# Designing a nanobody against a PqqD family chaperone

The target is a PqqD family peptide modification chaperone, or possibly one domain of it: MSKFIMRHPDLLAVPMDGDLVMMSISQGRYYGINPVGAIIWETLQTPQTMEQLYQAVVAEFAVDAETCANDVQSFITQLLDAQIVQYA

The starting binder is a nanobody: QVQLQESGGGLVQAGGSLRLSCAASGRSFVLDTMGWYRQAPGKERELVATINVRGRTNYADSVRGRFTIARDNAKNTVYLQMNSLNPEDTAVYYCNARDGFFSGELGRPYWGQGTQVTVSS

This is the structural model for those sequences.
Amino acid sequence: MSKFIMRHPDLLAVPMDGDLVMMSISQGRYYGINPVGAIIWETLQTPQTMEQLYQAVVAEFAVDAETCANDVQSFITQLLDAQIVQYA
Amino acid sequence: QVQLQESGGGLVQAGGSLRLSCAASGRSFVLDTMGWYRQAPGKERELVATINVRGRTNYADSVRGRFTIARDNAKNTVYLQMNSLNPEDTAVYYCNARDGFFSGELGRPYWGQGTQVTVSS
Repeated sequence: MSKFIMRHPDLLAVPMDGDLVMMSISQGRYYGINPVGAIIWETLQTPQTMEQLYQAVVAEFAVDAETCANDVQSFITQLLDAQIVQYA
Repeated sequence: QVQLQESGGGLVQAGGSLRLSCAASGRSFVLDTMGWYRQAPGKERELVATINVRGRTNYADSVRGRFTIARDNAKNTVYLQMNSLNPEDTAVYYCNARDGFFSGELGRPYWGQGTQVTVSS
């Protein structure tokens, strides 16, 4: 049974020229997110499994899951470490 | 093994054109931001052009209107068409990719070995 990933509640996000700028209020830090990361963030409006996240990338960018799965997992790991997302 | 391999450099007279290619292997770069940087002797490496996953481009002011970046995802390749070259464009040109989905320096950079472009007057 895959774990669900959800947004951490203390973040603000602002679109900027096709990128997303996220600010952690609790950490006082900014994160620049490219269009692929922005699709993942939009998908996380509700809790998602890892598979659901890479399927969102597959659908948006017309790539196969093998092409993107490692990159999506690495991105989510970085977001977990930075407390931008959390497990539900 | 992940590699970026540039080609297409050489000697050209001022006013001439060159087309650089950067073939990527070892992984797909279709989701990455790809770019070209250059470094002239005694200067720091500088950005020339980038192209993102959606095809949005950005150019240094010194090359805007003369250079065009394009990508061919089916060939895992990025190109730089350089027109109206002048001697100040003389430099080693490096292909660059950044993996991951962060903007800026959080992604891991990949660099090619570089290709020399020399523009004579």

Residues are numbered sequentially along each chain, without an antibody numbering scheme. Every structure and every reported effect on binding is a computational prediction, not an experimental measurement.

The site on the target combines a strand (Tyr31 to Ile33), the adjoining Asn34, and a largely nonpolar helical surface that includes Pro35, Val36, Phe61, Phe75 and Leu79. The target also presents the acidic Asp17, Asp19, Glu60 and Asp71.

In the starting nanobody, Arg27 of CDR1 pairs with target Asp71, and Arg54 of CDR2 with target Glu60. CDR3 residues 100 to 103 hydrogen-bond along the target's strand and Asn34. Each mutant is built from the working design, the best so far, and compared with it.

## 1. Phe101Pro

Phe101Pro in CDR3 is favored by the calculation. The phenylalanine lies against target Val36, Gly37, Ile40, Asp71, Val72 and Phe75. Proline instead meets Phe75, Gln78 and Leu79, keeping the backbone hydrogen bond to target Asn34.

Binder Phe102 trades target Phe75 for Tyr31 and Ile84, binder Asp99 gains a hydrogen bond to target Ser74, and binder Asp32 no longer sits near the like-charged target Asp71. The small, rigid ring may let the loop settle more comfortably. This mutant becomes the working design.

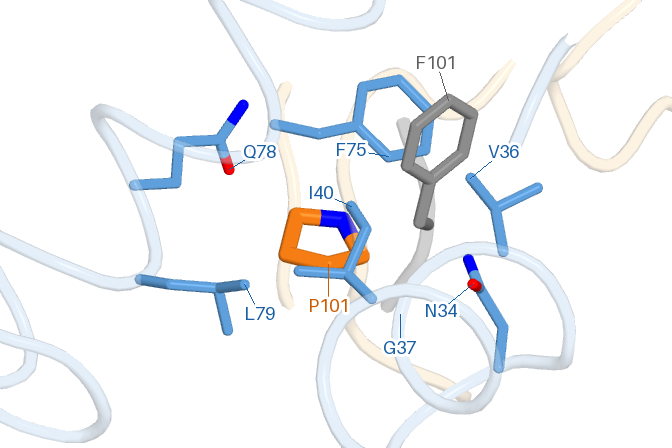
Phe101Pro near target Asn34, Val36, Phe75 and Leu79, with the old side chain gray, the new one orange and target residues blue. Dashes in these pictures mark polar contacts in a single prediction; the text goes by what most predictions agree on, which may be fewer bonds.

## 2. Asn52Leu

Asn52Leu in CDR2 is expected to hurt. Leucine rests against target Pro35, which asparagine only grazes, but binder Val53 and Arg54 both lose their contact with that proline. New polar links, from binder Arg54 to the target Glu60 backbone and from binder Arg56 to target Asp19, apparently do not compensate. Asn52 stays.

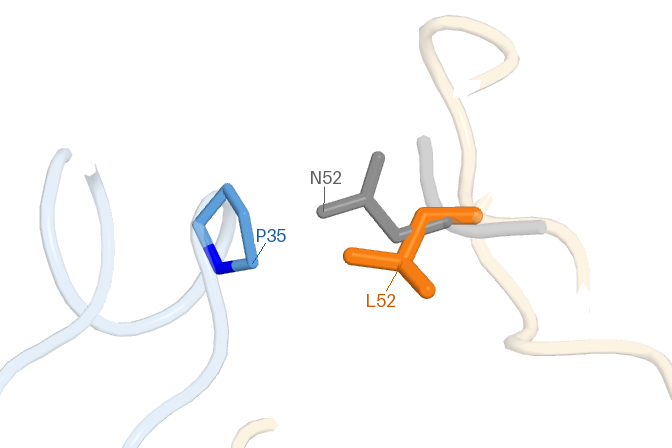
Asn52Leu beside target Pro35.

## 3. Arg54Glu

Arg54Glu leaves predicted affinity about the same. The salt bridge to target Glu60 disappears, while contact with target Pro35 and Phe61 persists. That even a charge reversal is tolerated suggests the bridge contributes little, as is common for ion pairs near solvent. The working design keeps Arg54.

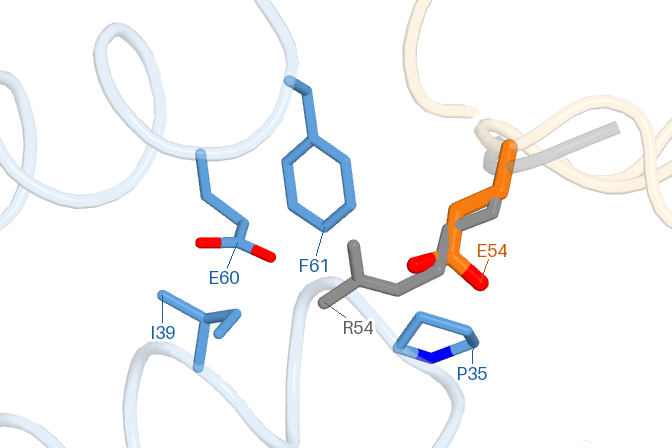
Arg54Glu with target Pro35, Ile39, Glu60 and Phe61.

## 4. Ser103Ile

With Ser103Ile in CDR3, predicted affinity increases. Serine hydrogen-bonds to target Asp19 and to the backbone of Ile33 and Asn34. Isoleucine exchanges those bonds for close packing over the same residues and retains the main-chain bond to target Gly32. Binder Leu106 also reaches target Tyr31. Added nonpolar contact along the strand may account for the gain, and Ile103 is carried forward.

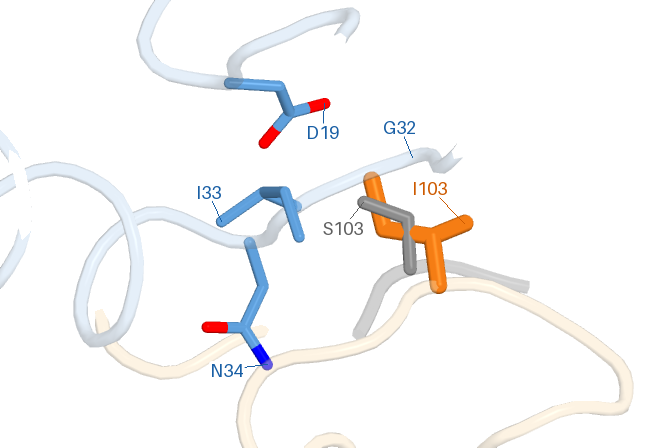
Ser103Ile against target Asp19, Gly32, Ile33 and Asn34.

## 5. Asp99Glu and Gly107Ala

Together, Asp99Glu and Gly107Ala in CDR3 give a predicted gain. Aspartate bonds to target Ser74, and through its backbone to Gln78. The longer glutamate hydrogen-bonds to both and also lies against target Phe75. Position 107 goes from brushing target Gln78 to making no lasting contact.

The new contacts are at position 99, but alanine could also steady the loop, so the credit cannot be divided. Both replacements enter the working design.

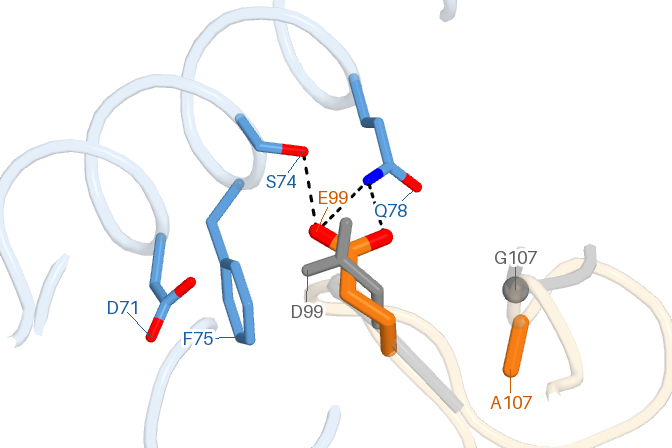
Asp99Glu and Gly107Ala, shown with target Asp71, Ser74, Phe75 and Gln78.

## 6. Arg27Pro and Phe102Ile

The mutant with Arg27Pro and Phe102Ile is strongly disfavored by the calculation, and its position on the target cannot be modelled reliably. It lacks both the arginine that pairs with target Asp71 and the ring that sits among target Tyr31, Ile33, Gln78, Leu79, Ala82 and Ile84. Either loss could be responsible, and neither replacement is kept.

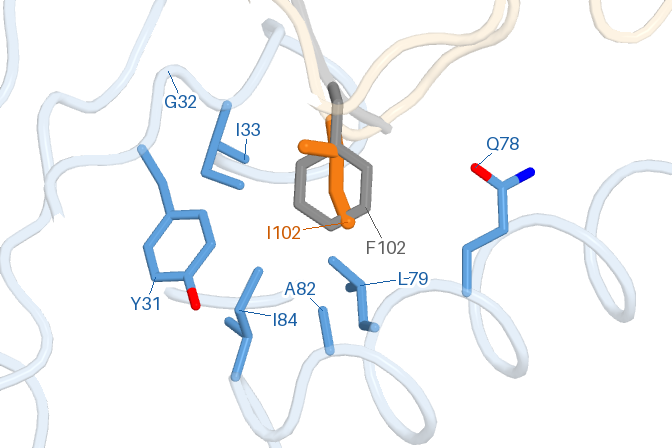
Phe102Ile with target Tyr31, Ile33, Leu79, Ala82 and Ile84.

## 7. Val53Ile and Pro101Phe

Combining Val53Ile with Pro101Phe is expected to give a weaker binder. In CDR2, isoleucine keeps valine's contacts with target Val36 and Phe61 but loses Pro35. Phe101 returns to its original place around target Val36 and Val72.

Binder Asp32 and Glu99 now lie near the like-charged target Asp71, Glu99 loses its bond to target Ser74, and binder Leu31 shifts from target Val36 and Val57 to Cys68. This agrees with the first mutant's preference for proline, although Ile53 may contribute. The working design is unchanged.

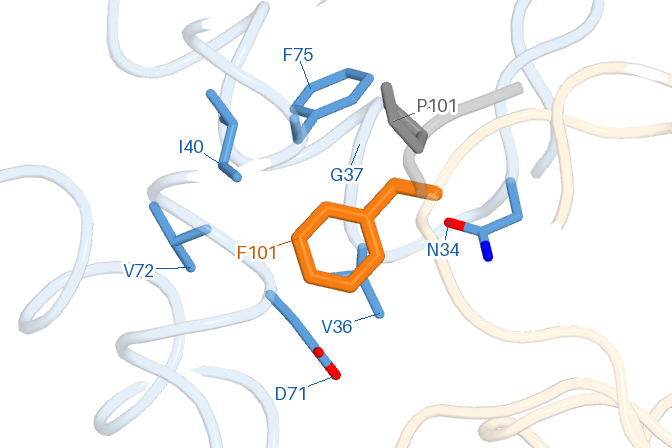
Pro101Phe among target Asn34, Val36, Ile40, Asp71, Val72 and Phe75.

## 8. Val30Pro and Leu31Phe

Val30Pro with Leu31Phe in CDR1 produces a large predicted loss. Position 30 still touches target Val63, but phenylalanine makes no stable contact where leucine meets target Val36, Val57 and Phe75. Binder Glu99 also loses its bonds to target Ser74 and Gln78. The bulky ring, the constrained proline backbone or both may unseat the loop. The pair is discarded.

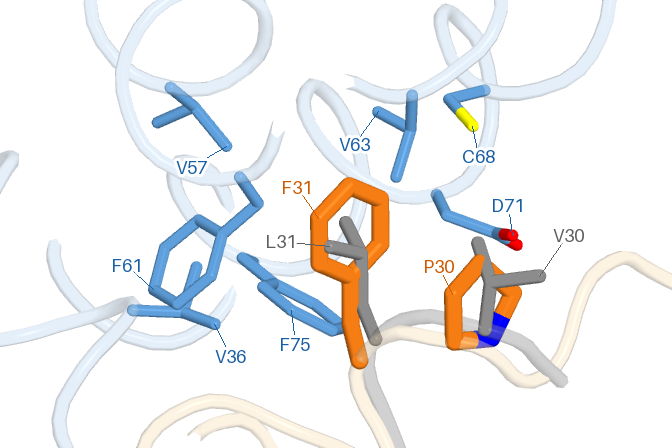
Val30Pro and Leu31Phe, shown with target Val36, Val57, Phe61, Val63 and Phe75.

## 9. Gly100Asn

Predicted affinity decreases sharply with Gly100Asn, and the calculation finds no dependable arrangement of the complex. This CDR3 glycine hydrogen-bonds through its backbone to target Asn34. Since it is the only residue replaced, a reasonable inference is that the position has little room for a side chain, or needs a backbone shape that glycine adopts most easily. Gly100 remains.

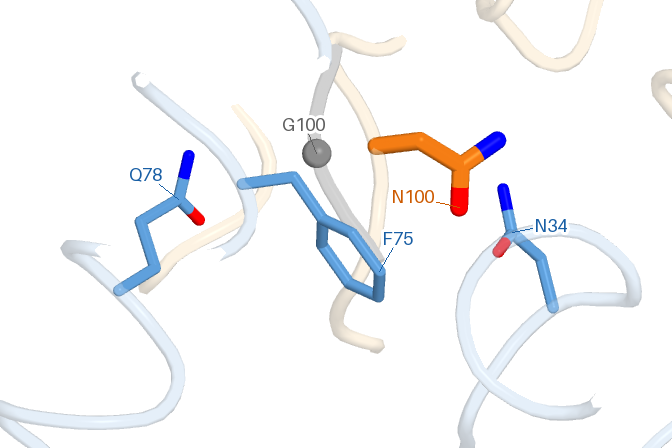
Gly100Asn near target Asn34, Phe75 and Gln78.

## 10. Ser28Tyr and Phe102Tyr

Ser28Tyr and Phe102Tyr together are expected to hurt greatly, and the binding geometry becomes uncertain. In CDR1, a large ring replaces the serine that hydrogen-bonds to target Asp71. In CDR3, a hydroxyl is added to a ring in mostly nonpolar surroundings, including target Ile33, Leu79 and Ile84. Crowding at either position is plausible, and neither replacement is adopted.

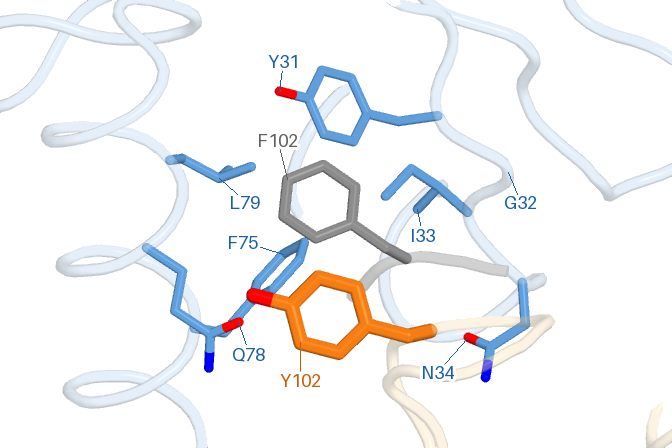
Phe102Tyr with target Tyr31, Ile33, Phe75, Gln78 and Leu79.

## 11. Val30Ala and Glu99Ser

The calculation is essentially indifferent to Val30Ala with Glu99Ser. Alanine only skims target Val63, and serine gives up the bonds to target Ser74 and Gln78, hardly reaching Phe75. Binder Leu31 gains target Phe61 and Val63, which may offset these losses. The glutamate's hydrogen bonds therefore seem dispensable in this setting. The working design retains Val30 and Glu99.

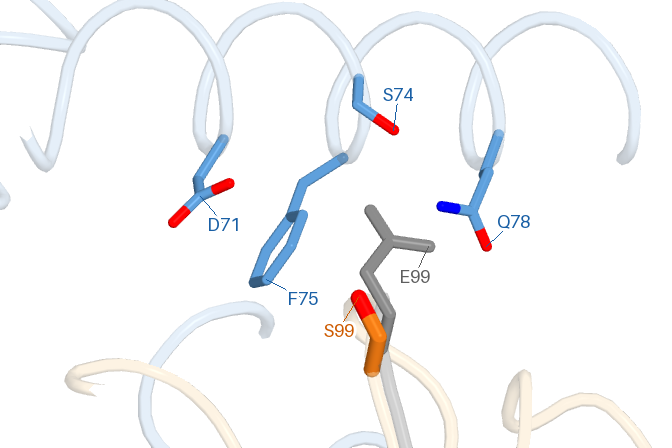
Glu99Ser facing target Asp71, Ser74, Phe75 and Gln78.

## 12. Gly100Met and Ile103Val

The mutant carrying Gly100Met and Ile103Val is expected to be a much weaker binder, with no trustworthy model of the complex. Valine shortens the side chain covering the target's strand, while methionine adds bulk at the glycine bonded to target Asn34. Given the result for Gly100Asn, methionine is the likelier cause, though this pair does not isolate it. Both are dropped.

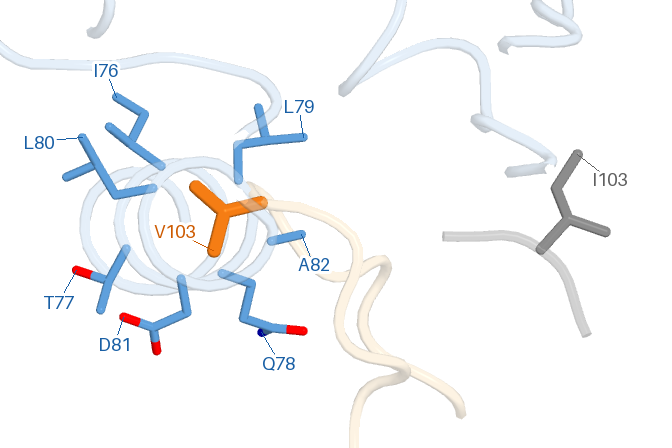
Ile103Val, with the mutant laid onto the earlier design's pose and target residues Ile76 to Ala82 drawn.

## 13. Ile103Ser

Ile103Ser makes little difference to predicted affinity. Serine gives up isoleucine's packing, keeps the main-chain bond to target Gly32 and bonds to the target Ile33 backbone. Binder Leu31 picks up target Val63 and Cys68.

The earlier advantage of isoleucine thus does not reappear now that Glu99 and Ala107 are present, and the contacts do not clearly explain why. Ile103 stays, but its benefit appears to depend on context.

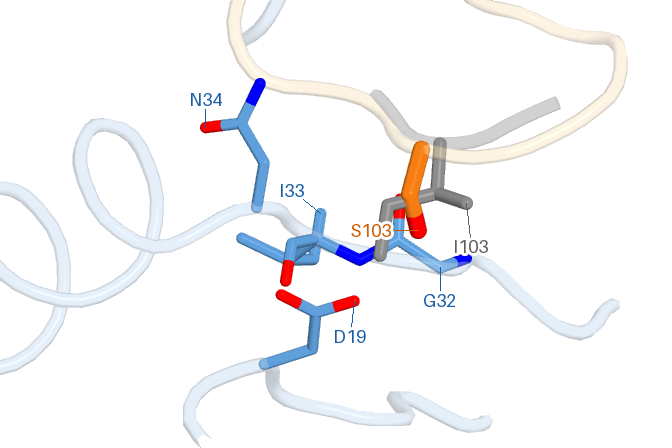
Ile103Ser alongside target Asp19, Gly32, Ile33 and Asn34.

## 14. Leu31Phe and Asn52Ser

Leu31Phe with Asn52Ser is heavily disfavored by the calculation. Here phenylalanine keeps leucine's partners, adds target Phe61, Val63, Cys68 and Asp71, and forms a backbone bond to target Asn34. Serine loses asparagine's faint contact with target Pro35.

Binder Gly100 gains a backbone bond to target Gln78, but the salt bridges from binder Arg27 to target Asp71 and from binder Arg56 to target Asp17 break, and binder Val53 leaves target Pro35. Broader contact at one position may come at the expense of the surrounding fit. Neither replacement is retained.

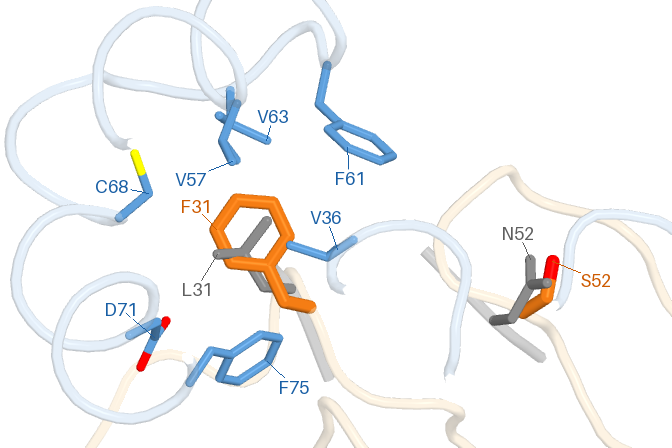
Leu31Phe and Asn52Ser, shown with target Val36, Val57, Phe61, Cys68, Asp71 and Phe75.

## 15. Arg54Lys and Gly100Asp

A large predicted loss follows Arg54Lys with Gly100Asp, and the nanobody cannot be placed with confidence. Lysine preserves the charge that pairs with target Glu60, at a position that tolerates even glutamate. Suspicion therefore falls on the aspartate, which again puts a side chain on the residue bonded to target Asn34. The working design stands.

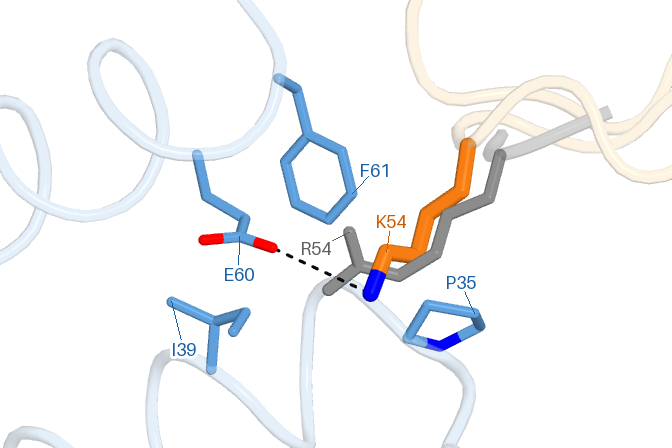
Arg54Lys with target Pro35, Ile39, Glu60 and Phe61.

## 16. Phe102Leu

Phe102Leu is expected to weaken binding. Leucine loses target Tyr31 and Gln78 and makes only glancing contact with Ile33, Leu79, Ala82 and Ile84, all of which phenylalanine meets closely. Nonpolar character alone seems insufficient, and the hollow between strand and helix probably suits the size and flat shape of the phenyl ring. Phe102 is kept.

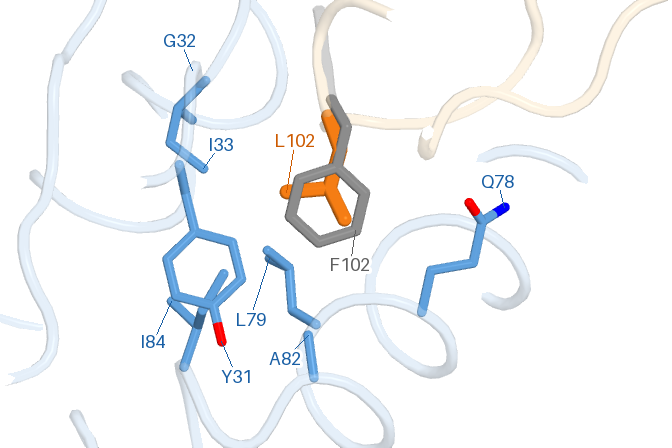
Phe102Leu among target Tyr31, Ile33, Gln78, Leu79, Ala82 and Ile84.

## The resulting design

The best design is mutant 5, which carries Asp99Glu, Phe101Pro, Ser103Ile and Gly107Ala, all in CDR3. It is expected to be a much stronger binder than the starting nanobody, and its interface is modelled with confidence.

Its sequence is: QVQLQESGGGLVQAGGSLRLSCAASGRSFVLDTMGWYRQAPGKERELVATINVRGRTNYADSVRGRFTIARDNAKNTVYLQMNSLNPEDTAVYYCNAREGPFIGELARPYWGQGTQVTVSS

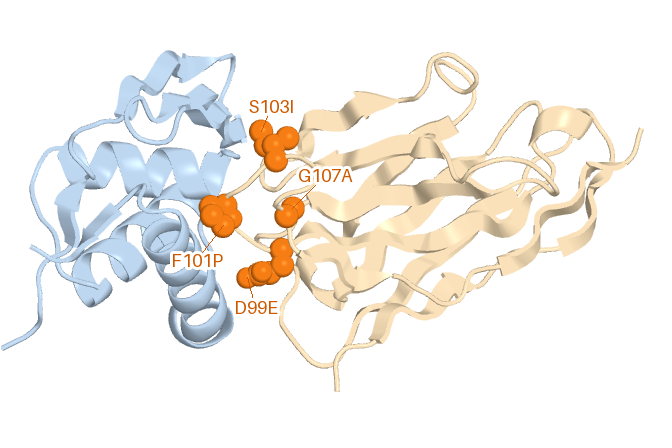
The final complex, with the target pale blue, the binder pale orange and the side chains that differ from the start as orange spheres.

## What this target wants from a binder

The predictions favor a CDR3 whose backbone bonds to target Gly32 and Asn34. Its core is glycine at binder position 100, proline at 101 against target Phe75 and Leu79, and phenylalanine at 102 between strand and helix. Positions 99 and 103 are more forgiving: glutamate and isoleucine serve well, but serine is tolerated at each in the settings tried.

Around this core, the models favor keeping binder Leu31 and Val53 on the nonpolar surface near target Val36, and Arg27 and Ser28 beside target Asp71, although these positions are tested only in pairs. The charge at binder position 54 appears to matter little.

The predictions argue against a side chain at position 100, a smaller aliphatic residue at 102, and bulk at 52 or 101 that disturbs neighboring contacts. More tentatively, they discourage phenylalanine at 31 and acidic side chains close to target Asp71.